# Reworking a minibinder against the toxin RelE

The starting design is a 69-residue minibinder that lays its third strand alongside a strand of the addiction module toxin RelE from Flavobacterium sp. All structures and outcomes here are computed, and none is measured.

Target sequence: MANSIVLSPIFEIRFKRLKKKFPTLESEFNEFAMVLLKNPTMGTLITENVYKIRIASTDKNSGKSGGFRVITYVINKIENETEINMIIIYDKSEESSFNKNQIKTLIKNLDLI

Starting binder: MRRKNVVLISPDSGGFPEALVVVRRDGRLRIYASVEDLLSPEELEELRKKKTREEWMRYAEEAVERALR

Folding the sequences together gives this model.
């Protein structure tokens, strides 16, 4: 039962910036991480092993679907060792969604496939 | 030794909690749900003997660092 989350370099850079702009994000991410580690395939399936997940945020109040999005790539290494690669995080208000080709390019550049 | 490779984030204020374990390994940050995922039964038993949160955290960080080598 040693599932893990692995942060991409791009995710880390973006997360550092977003934490400064939205102070509650870090605690919300920690809660989210605990849930994700127990449910590695949560979110909306985009393509094979790729999920899009919304992180709820109190700093991003809105009548419209606010919050942050995370794209994951899930690798089942061996029994009880699922690796959840967090590819990228973004604020929906700052960026449009990533399409399948963009996501595949990010995953390839991380040498995950 | 100036930079830790292991950081524990404990949300629990009660008994022996699960703590998110954040490690940097191979240039990437990795997050695990609990020290129980990484430590041996002997190490876990030793952890249960710690009398303060500070002693618990210190032992856990050192033990996880050894386990991930």
């Amino acid at each position: 039962m040693a599932n893990s989350i692995v942060l991409s370099p791009i995710f880390e850079i973006r997360f550092k910036r977003l934490k400064k702009k939205f102070p509650t994000l870090e605690s919300e991410f920690n809660e989210f991480a605990m849930v994700l580690l127990k449910n590695p395939t949560m979110g909306t399936l985009i393509t094979e092993n790729v999920y899009k997940i919304r992180i709820a945020s109190t700093d991003k109040n809105s009548g419209k679907s606010g919050g942050f999005r995370v794209i994951t790539y899930v690798i089942n290494k061996i029994e009880n060792e699922t690796e959840i690669n967090m590819i990228i995080i973004y604020d929906k208000s700052e960026e449009s969604s990533f399409n399948k080709n963009q996501i595949k390019t990010l995953i390839k550049n991380l040498d995950l496939i | 030794m100036r930079r830790k490779n292991v950081v524990l984030i404990s949300p629990d204020s009660g008994g022996f909690p699960e703590a998110l374990v954040v490690v940097r390994r191979d240039g990437r940050l990795r997050i695990y749900a609990s020290v129980e995922d990484l430590l041996s039964p002997e190490e876990l038993e030793e952890l249960r003997k710690k009398k303060t949160r500070e002693e618990w955290m210190r032992y856990a960080e050192e033990a996880v660092e050894r386990a991930l080598r």

The binder's Leu29 and Ile31 form backbone hydrogen bonds with the target's Leu7 and Ile5, respectively. Its Arg24 and Arg30 make salt bridges to the target's Glu12 and Glu83, while its Pro11, Leu20 and Ala33 rest against a target helix.

Each candidate is compared with its parent, the best design so far. Substitutions are always in the binder.

## Val20, Val28 and Gln32

The model suggests that valine in place of both Leu20 and Arg28, with glutamine in place of Tyr32, leaves affinity far lower. No reliable pose emerges. The original side chains lean on the target's Asn30, Met34, Val6, Pro9 and Ser4, and shorter ones may fail to reach.

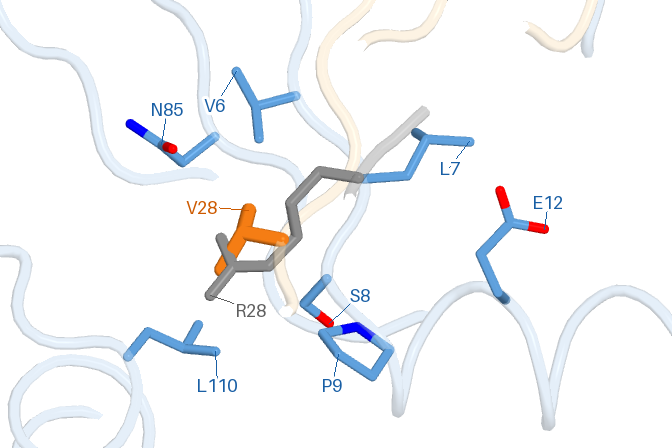
Valine in place of Arg28 near the target's Val6 and Pro9, with old side chains gray, new ones orange and target residues blue. Here and below, any dashes link polar atoms that lie close in one sampled model; the description keeps to bonds found in a majority of the models.

## His24, Phe30 and Ile33

With histidine in place of Arg24, phenylalanine in place of Arg30 and isoleucine in place of Ala33, the binder is predicted to grip far worse. Its placement becomes uncertain. Neither ring offers arginine's dependable positive charge, so the salt bridges to the target's Glu12 and Glu83 are probably forfeited.

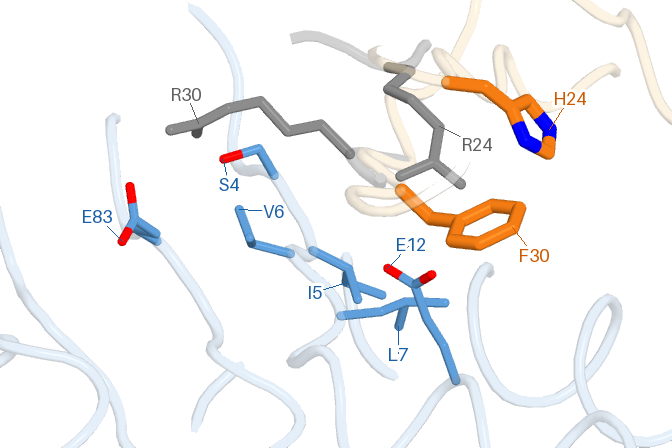
Phe30 and His24, with the target's Val6, Glu12 and Glu83.

## Val20, Tyr30 and Asp33

Given valine in place of Leu20, tyrosine in place of Arg30 and aspartate in place of Ala33, the predicted hold loosens sharply. The model finds no convincing arrangement. Tyrosine cannot reproduce the salt bridge to the target's Glu83, and aspartate brings charge where alanine meets the target's nonpolar Leu37.

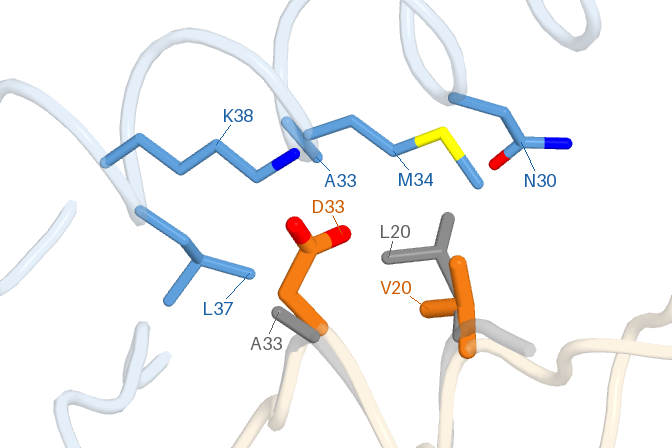
Val20 and Asp33, laid onto the parent's pose, near the target's Met34 and Leu37.

## Ile28, Val31 and Arg32

In the candidate with isoleucine in place of Arg28, valine in place of Ile31 and arginine in place of Tyr32, the modelled hold is much weaker. All three sit on the pairing strand, and the pose is unresolved. Valine may fill the space against the target's Ile5 and Phe29 less completely than isoleucine.

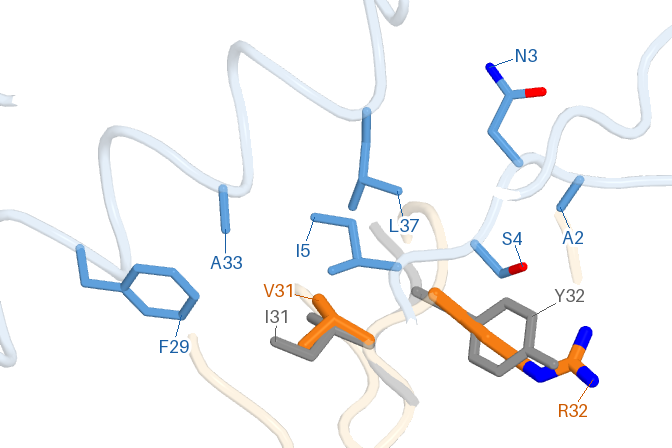
Val31 and Arg32, with the target's Ser4, Ile5 and Phe29.

## Asn20, Lys28 and Pro29

The model suggests that asparagine in place of Leu20, lysine in place of Arg28 and proline in place of Leu29 leave affinity far lower. No trustworthy complex forms. Proline lacks a backbone amide hydrogen, which could disrupt pairing with the target's Leu7, while asparagine is a polar partner for the target's greasy Met34.

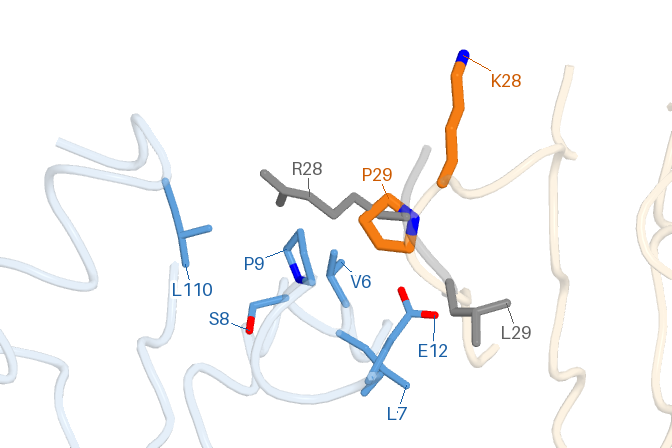
Pro29 and Lys28, laid onto the parent's pose, beside the target's Leu7 and Pro9.

## Tyr20, Ala24 and His30

With tyrosine in place of Leu20, alanine in place of Arg24 and histidine in place of Arg30, the computed grip is worse. The docking is uncertain here too. Both salt-bridging arginines are gone, and a rigid ring must fit where leucine meets the target's Asn30 and Met34.

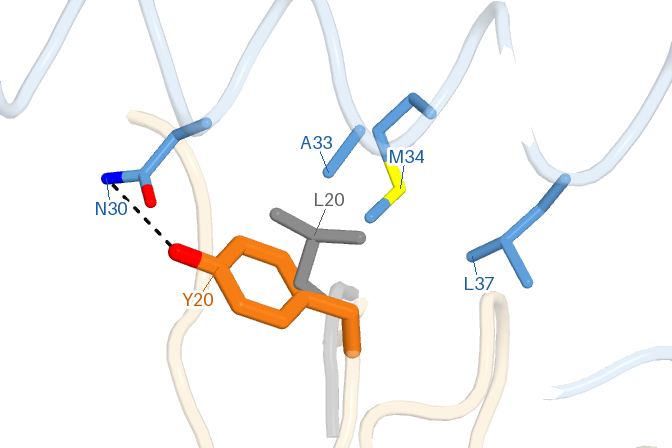
Tyr20 near the target's Asn30 and Met34.

## Asn29, Pro31 and Glu58

Given asparagine in place of Leu29, proline in place of Ile31 and glutamate in place of Arg58, the hold is expected to loosen greatly. The binder has no settled position. Arg58, in its second helix, has no steady target contact to lose, so suspicion falls on the two residues pairing with the target's Leu7 and Ile5.

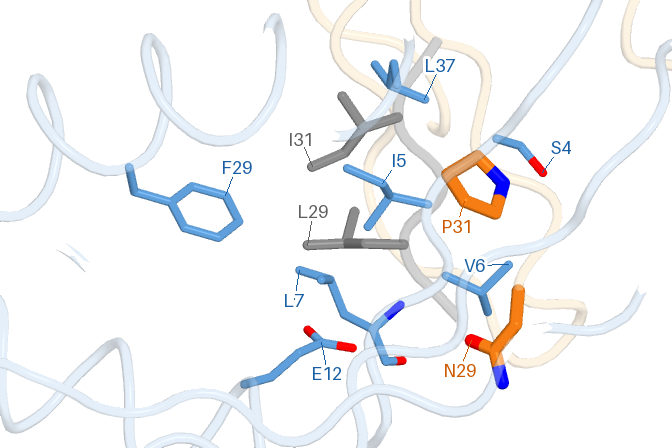
Pro31 and Asn29, laid onto the parent's pose, beside the target's Ile5 and Leu7.

## Trp20, Glu24 and Lys33

In the candidate with tryptophan in place of Leu20, glutamate in place of Arg24 and lysine in place of Ala33, the predicted hold is far weaker. Without a credible pose, the causes are guesses. Glutamate could repel the target's Glu12, and the two larger side chains could crowd the target's helix.

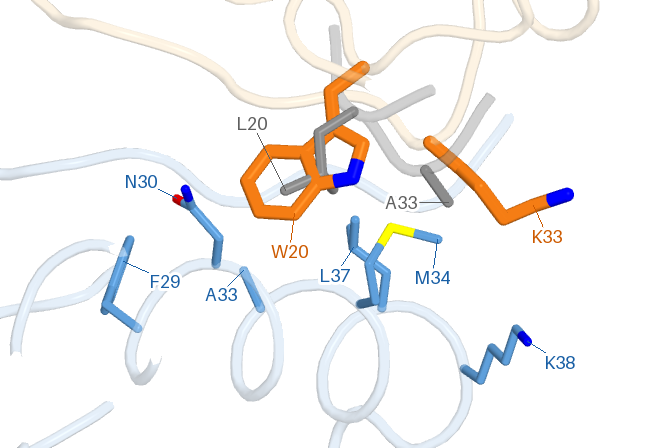
Trp20 and Lys33 near the target's Met34 and Leu37.

## Met29, Pro35 and Ile64

The model suggests that methionine in place of Leu29, proline in place of Val35 and isoleucine in place of Val64 leave affinity higher. Flexible, nonpolar methionine keeps leucine's backbone bond to the target's Leu7 and its packing against Leu7 and Glu12. The other two positions make no steady target contact, but the binder's Asp12 gains a backbone hydrogen bond to the target's Glu31. No single substitution can take the credit, and all three enter the new parent.

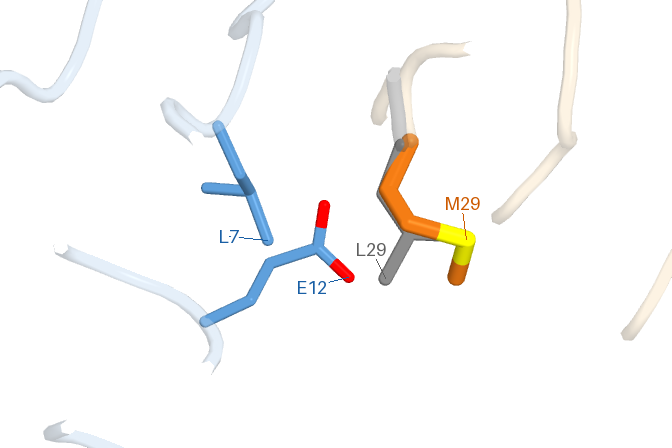
Methionine in place of Leu29, with the target's Leu7 and Glu12.

## Lys29, Gln30 and Gly37

With lysine in place of Met29, glutamine in place of Arg30 and glycine in place of Asp37, the binder is predicted to grip worse. Lysine preserves methionine's contacts. Glutamine hydrogen-bonds to the target's Ser4 but gives up the Glu83 salt bridge, a plausible cost. Glycine loses the target's Ala2 and only grazes its Met1, and the binder's Arg28 leaves the target's Pro9.

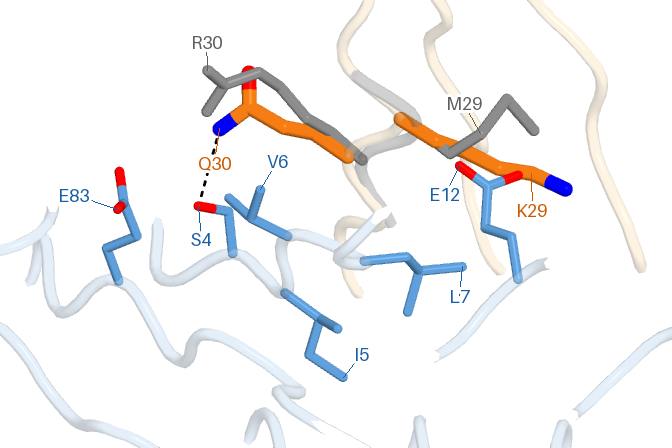
Lys29 and Gln30, with the target's Ser4, Leu7 and Glu83.

## Met20, Glu24 and Gly33

Given methionine in place of Leu20, glutamate in place of Arg24 and glycine in place of Ala33, the modelled hold loosens sharply. Packing on the target's Asn30 and Met34 by position 20 disappears, as does the salt bridge to its Glu12. Glycine merely brushes the target's Asn3 and Leu37. New contacts, including a salt bridge from the binder's Glu18 to the target's Lys38, apparently cannot compensate.

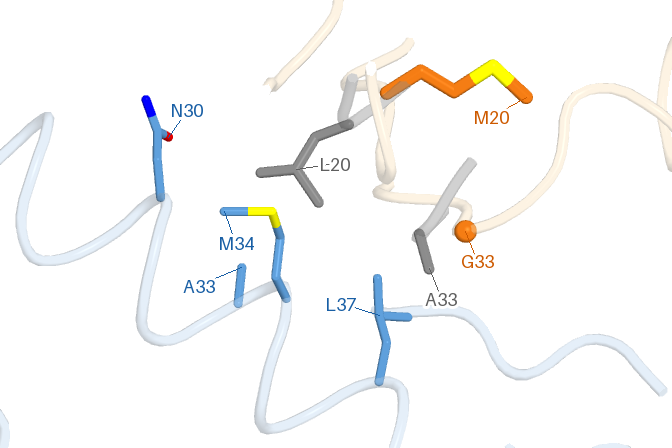
Met20 and Gly33 near the target's Asn30, Met34 and Leu37.

## Phe22, Ile25 and Gln69

In the candidate with phenylalanine in place of Val22, isoleucine in place of Arg25 and glutamine in place of Arg69, the predicted hold is stronger. Phenylalanine just reaches the target's Phe29 and Asn30, where valine has no steady contact, and the binder's Ile31 adds packing on the target's Leu7. Positions 25 and 69 stay off the interface. A fuller nonpolar patch may explain the gain, and this candidate becomes the parent.

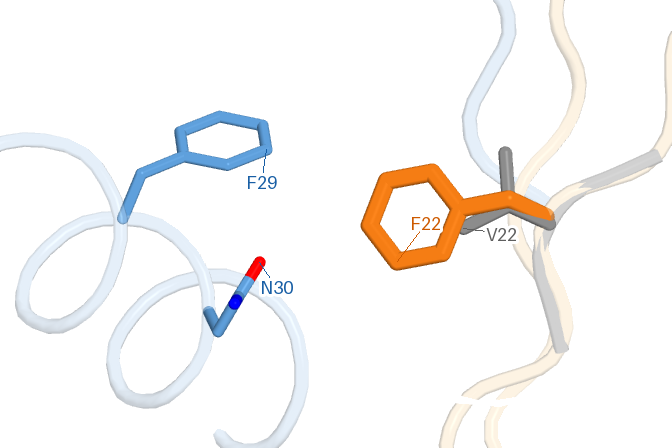
Phenylalanine in place of Val22, beside the target's Phe29 and Asn30.

## Arg11, Val18 and Glu37

The model suggests that arginine in place of Pro11, valine in place of Glu18 and glutamate in place of Asp37 leave affinity lower. Arginine keeps contact with the target's Met34 and adds a salt bridge to its Glu31. Position 37 still meets the target's Ala2, and position 18 still has no steady partner. The contacts do not explain the decline, though losing proline could relax the loop.

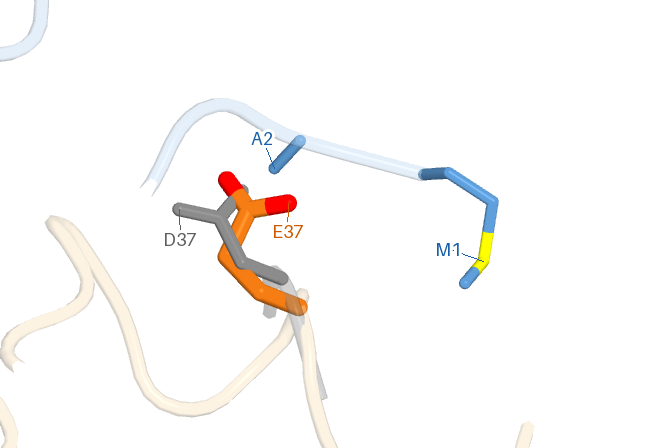
Glutamate in place of Asp37, near the target's Met1 and Ala2.

## Leu18, Pro20 and Glu37

With leucine in place of Glu18, proline in place of Leu20 and glutamate in place of Asp37, the computed grip is far worse. Proline retains the target's Met34 but loses its Asn30, and the binder's Pro11 also slips off Met34. Contacts at positions 18 and 37 are unchanged. Proline may distort the second strand, where it sits.

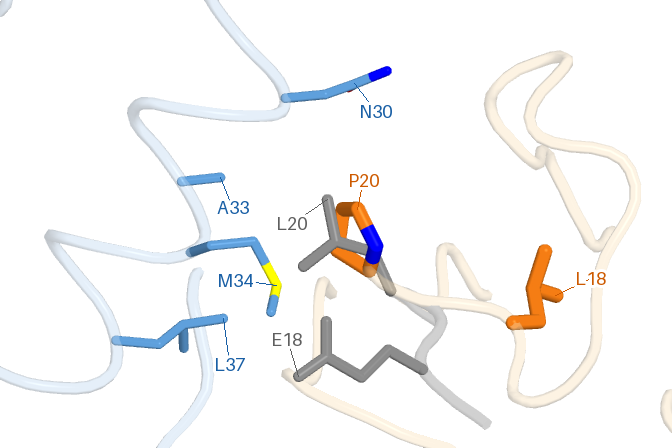
Pro20 and Leu18, with the target's Asn30 and Met34.

## Val9, Asp17 and Asp18

Given valine in place of Ile9 and aspartate in place of both Pro17 and Glu18, the hold is predicted to tighten. Valine skims the target's Asn30 as isoleucine does, and neither loop aspartate makes steady contact. The binder's Arg30 gains a hydrogen bond to the target's Ser4, so the benefit may be indirect. All three substitutions carry forward.

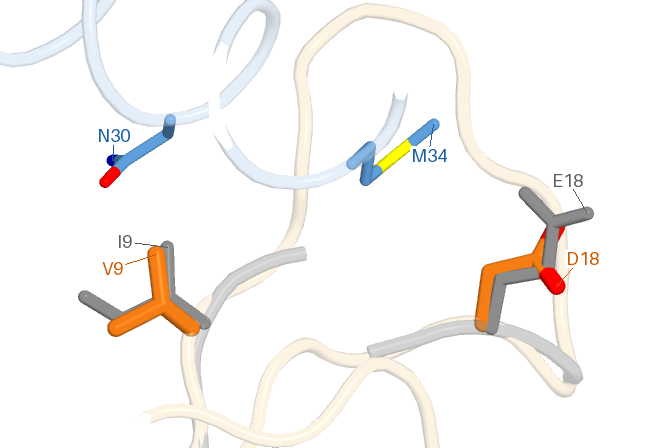
Val9 and Asp18, with the target's Asn30 and Met34.

## Met20, Met28 and Tyr31

In the candidate with methionine in place of both Leu20 and Arg28, and tyrosine in place of Ile31, the modelled hold is much weaker. No dependable pose remains. The parent's Ile31 nestles among the target's Ile5, Leu7 and Phe29, a nonpolar site that may not accommodate a larger ring bearing a hydroxyl.

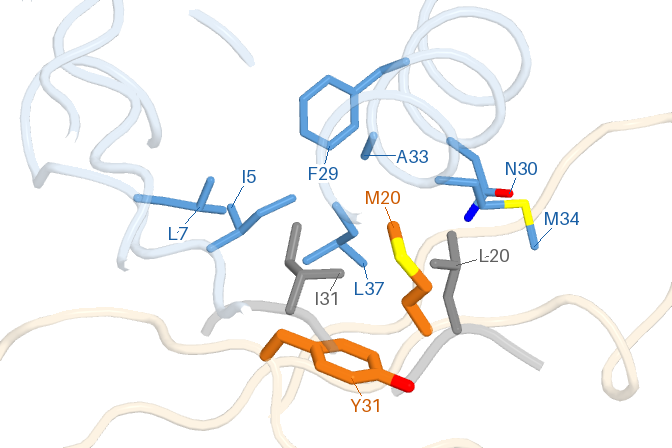
Tyr31 and Met20, with the target's Ile5, Leu7, Phe29 and Met34.

## Ala20, Leu22 and Asp32

The model suggests that alanine in place of Leu20, leucine in place of Phe22 and aspartate in place of Tyr32 leave affinity far lower. The binder cannot be placed with confidence. Each side chain shrinks, probably thinning contact with the target's Met34, Phe29 and Ser4, and aspartate is also a poor strand former.

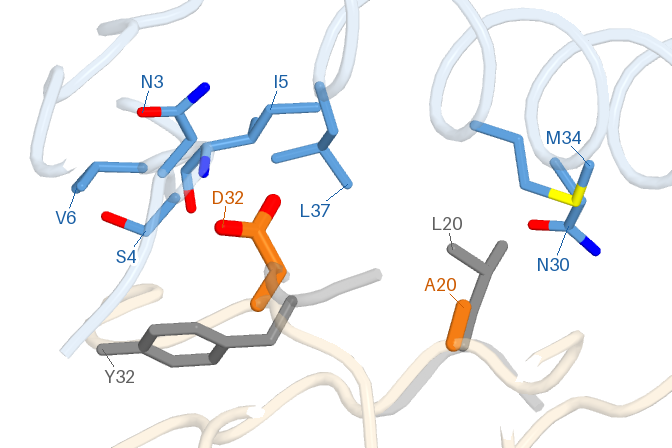
Asp32 and Ala20, laid onto the parent's pose, near the target's Ser4 and Met34.

## Ile9, Phe32 and Glu37

With isoleucine in place of Val9, phenylalanine in place of Tyr32 and glutamate in place of Asp37, the predicted grip is worse. They keep their respective contacts with the target's Asn30, Ser4 and Ala2. However, the binder's Arg30 loses its hydrogen bond to Ser4, which may contribute.

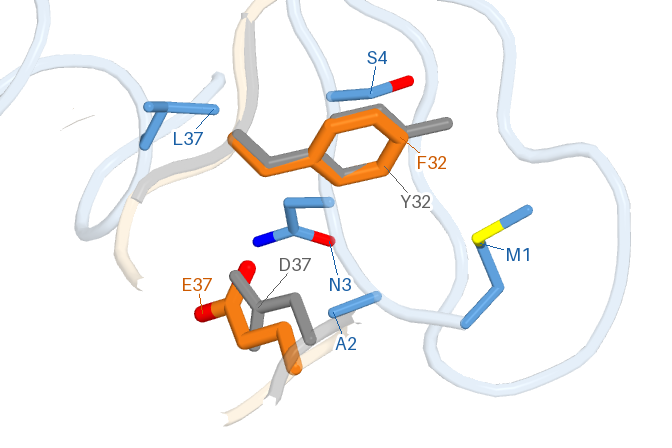
Phe32 and Glu37, with the target's Ala2 and Ser4.

## The final design

The best design is the candidate that introduces Val9, Asp17 and Asp18. It also inherits Phe22, Ile25, Met29, Pro35, Ile64 and Gln69. Its modelled interface is confident, and it is predicted to bind far better than the start.

Final binder: MRRKNVVLVSPDSGGFDDALVFVRIDGRMRIYASPEDLLSPEELEELRKKKTREEWMRYAEEAIERALQ

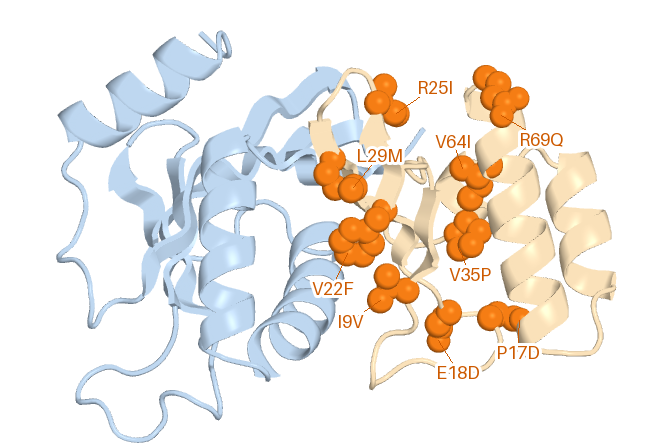
The final complex, with the target pale blue, the binder pale orange and side chains that differ from the start as orange spheres.

## What this target wants

The predictions favor an intact strand pairing between binder positions 29 and 31 and the target's Leu7 and Ile5. They favor a flexible nonpolar residue such as methionine at 29, and isoleucine at 31. Arginines at 24 and 30 suit the target's Glu12 and Glu83, while the binder's Arg28, Tyr32 and Asp37 cover the target's Pro9, Ser4 and Ala2.

Against the target's helix, the models prefer the binder's Pro11 and Leu20 on Met34 and its small Ala33 on Leu37, with room for phenylalanine at 22. In the final design, the binder's Asp12 and Ser13 also hydrogen-bond to the target's Glu31.

The predictions argue against proline at 20, 29 or 31, against removing the salt-bridging arginines, and against replacing Leu20. Even the mild change from Asp37 to glutamate appears only in candidates that fare worse. Because every substitution is tested with two others, these preferences are inferences. The predicted gains all come from candidates that preserve the central contacts and mostly alter residues around them.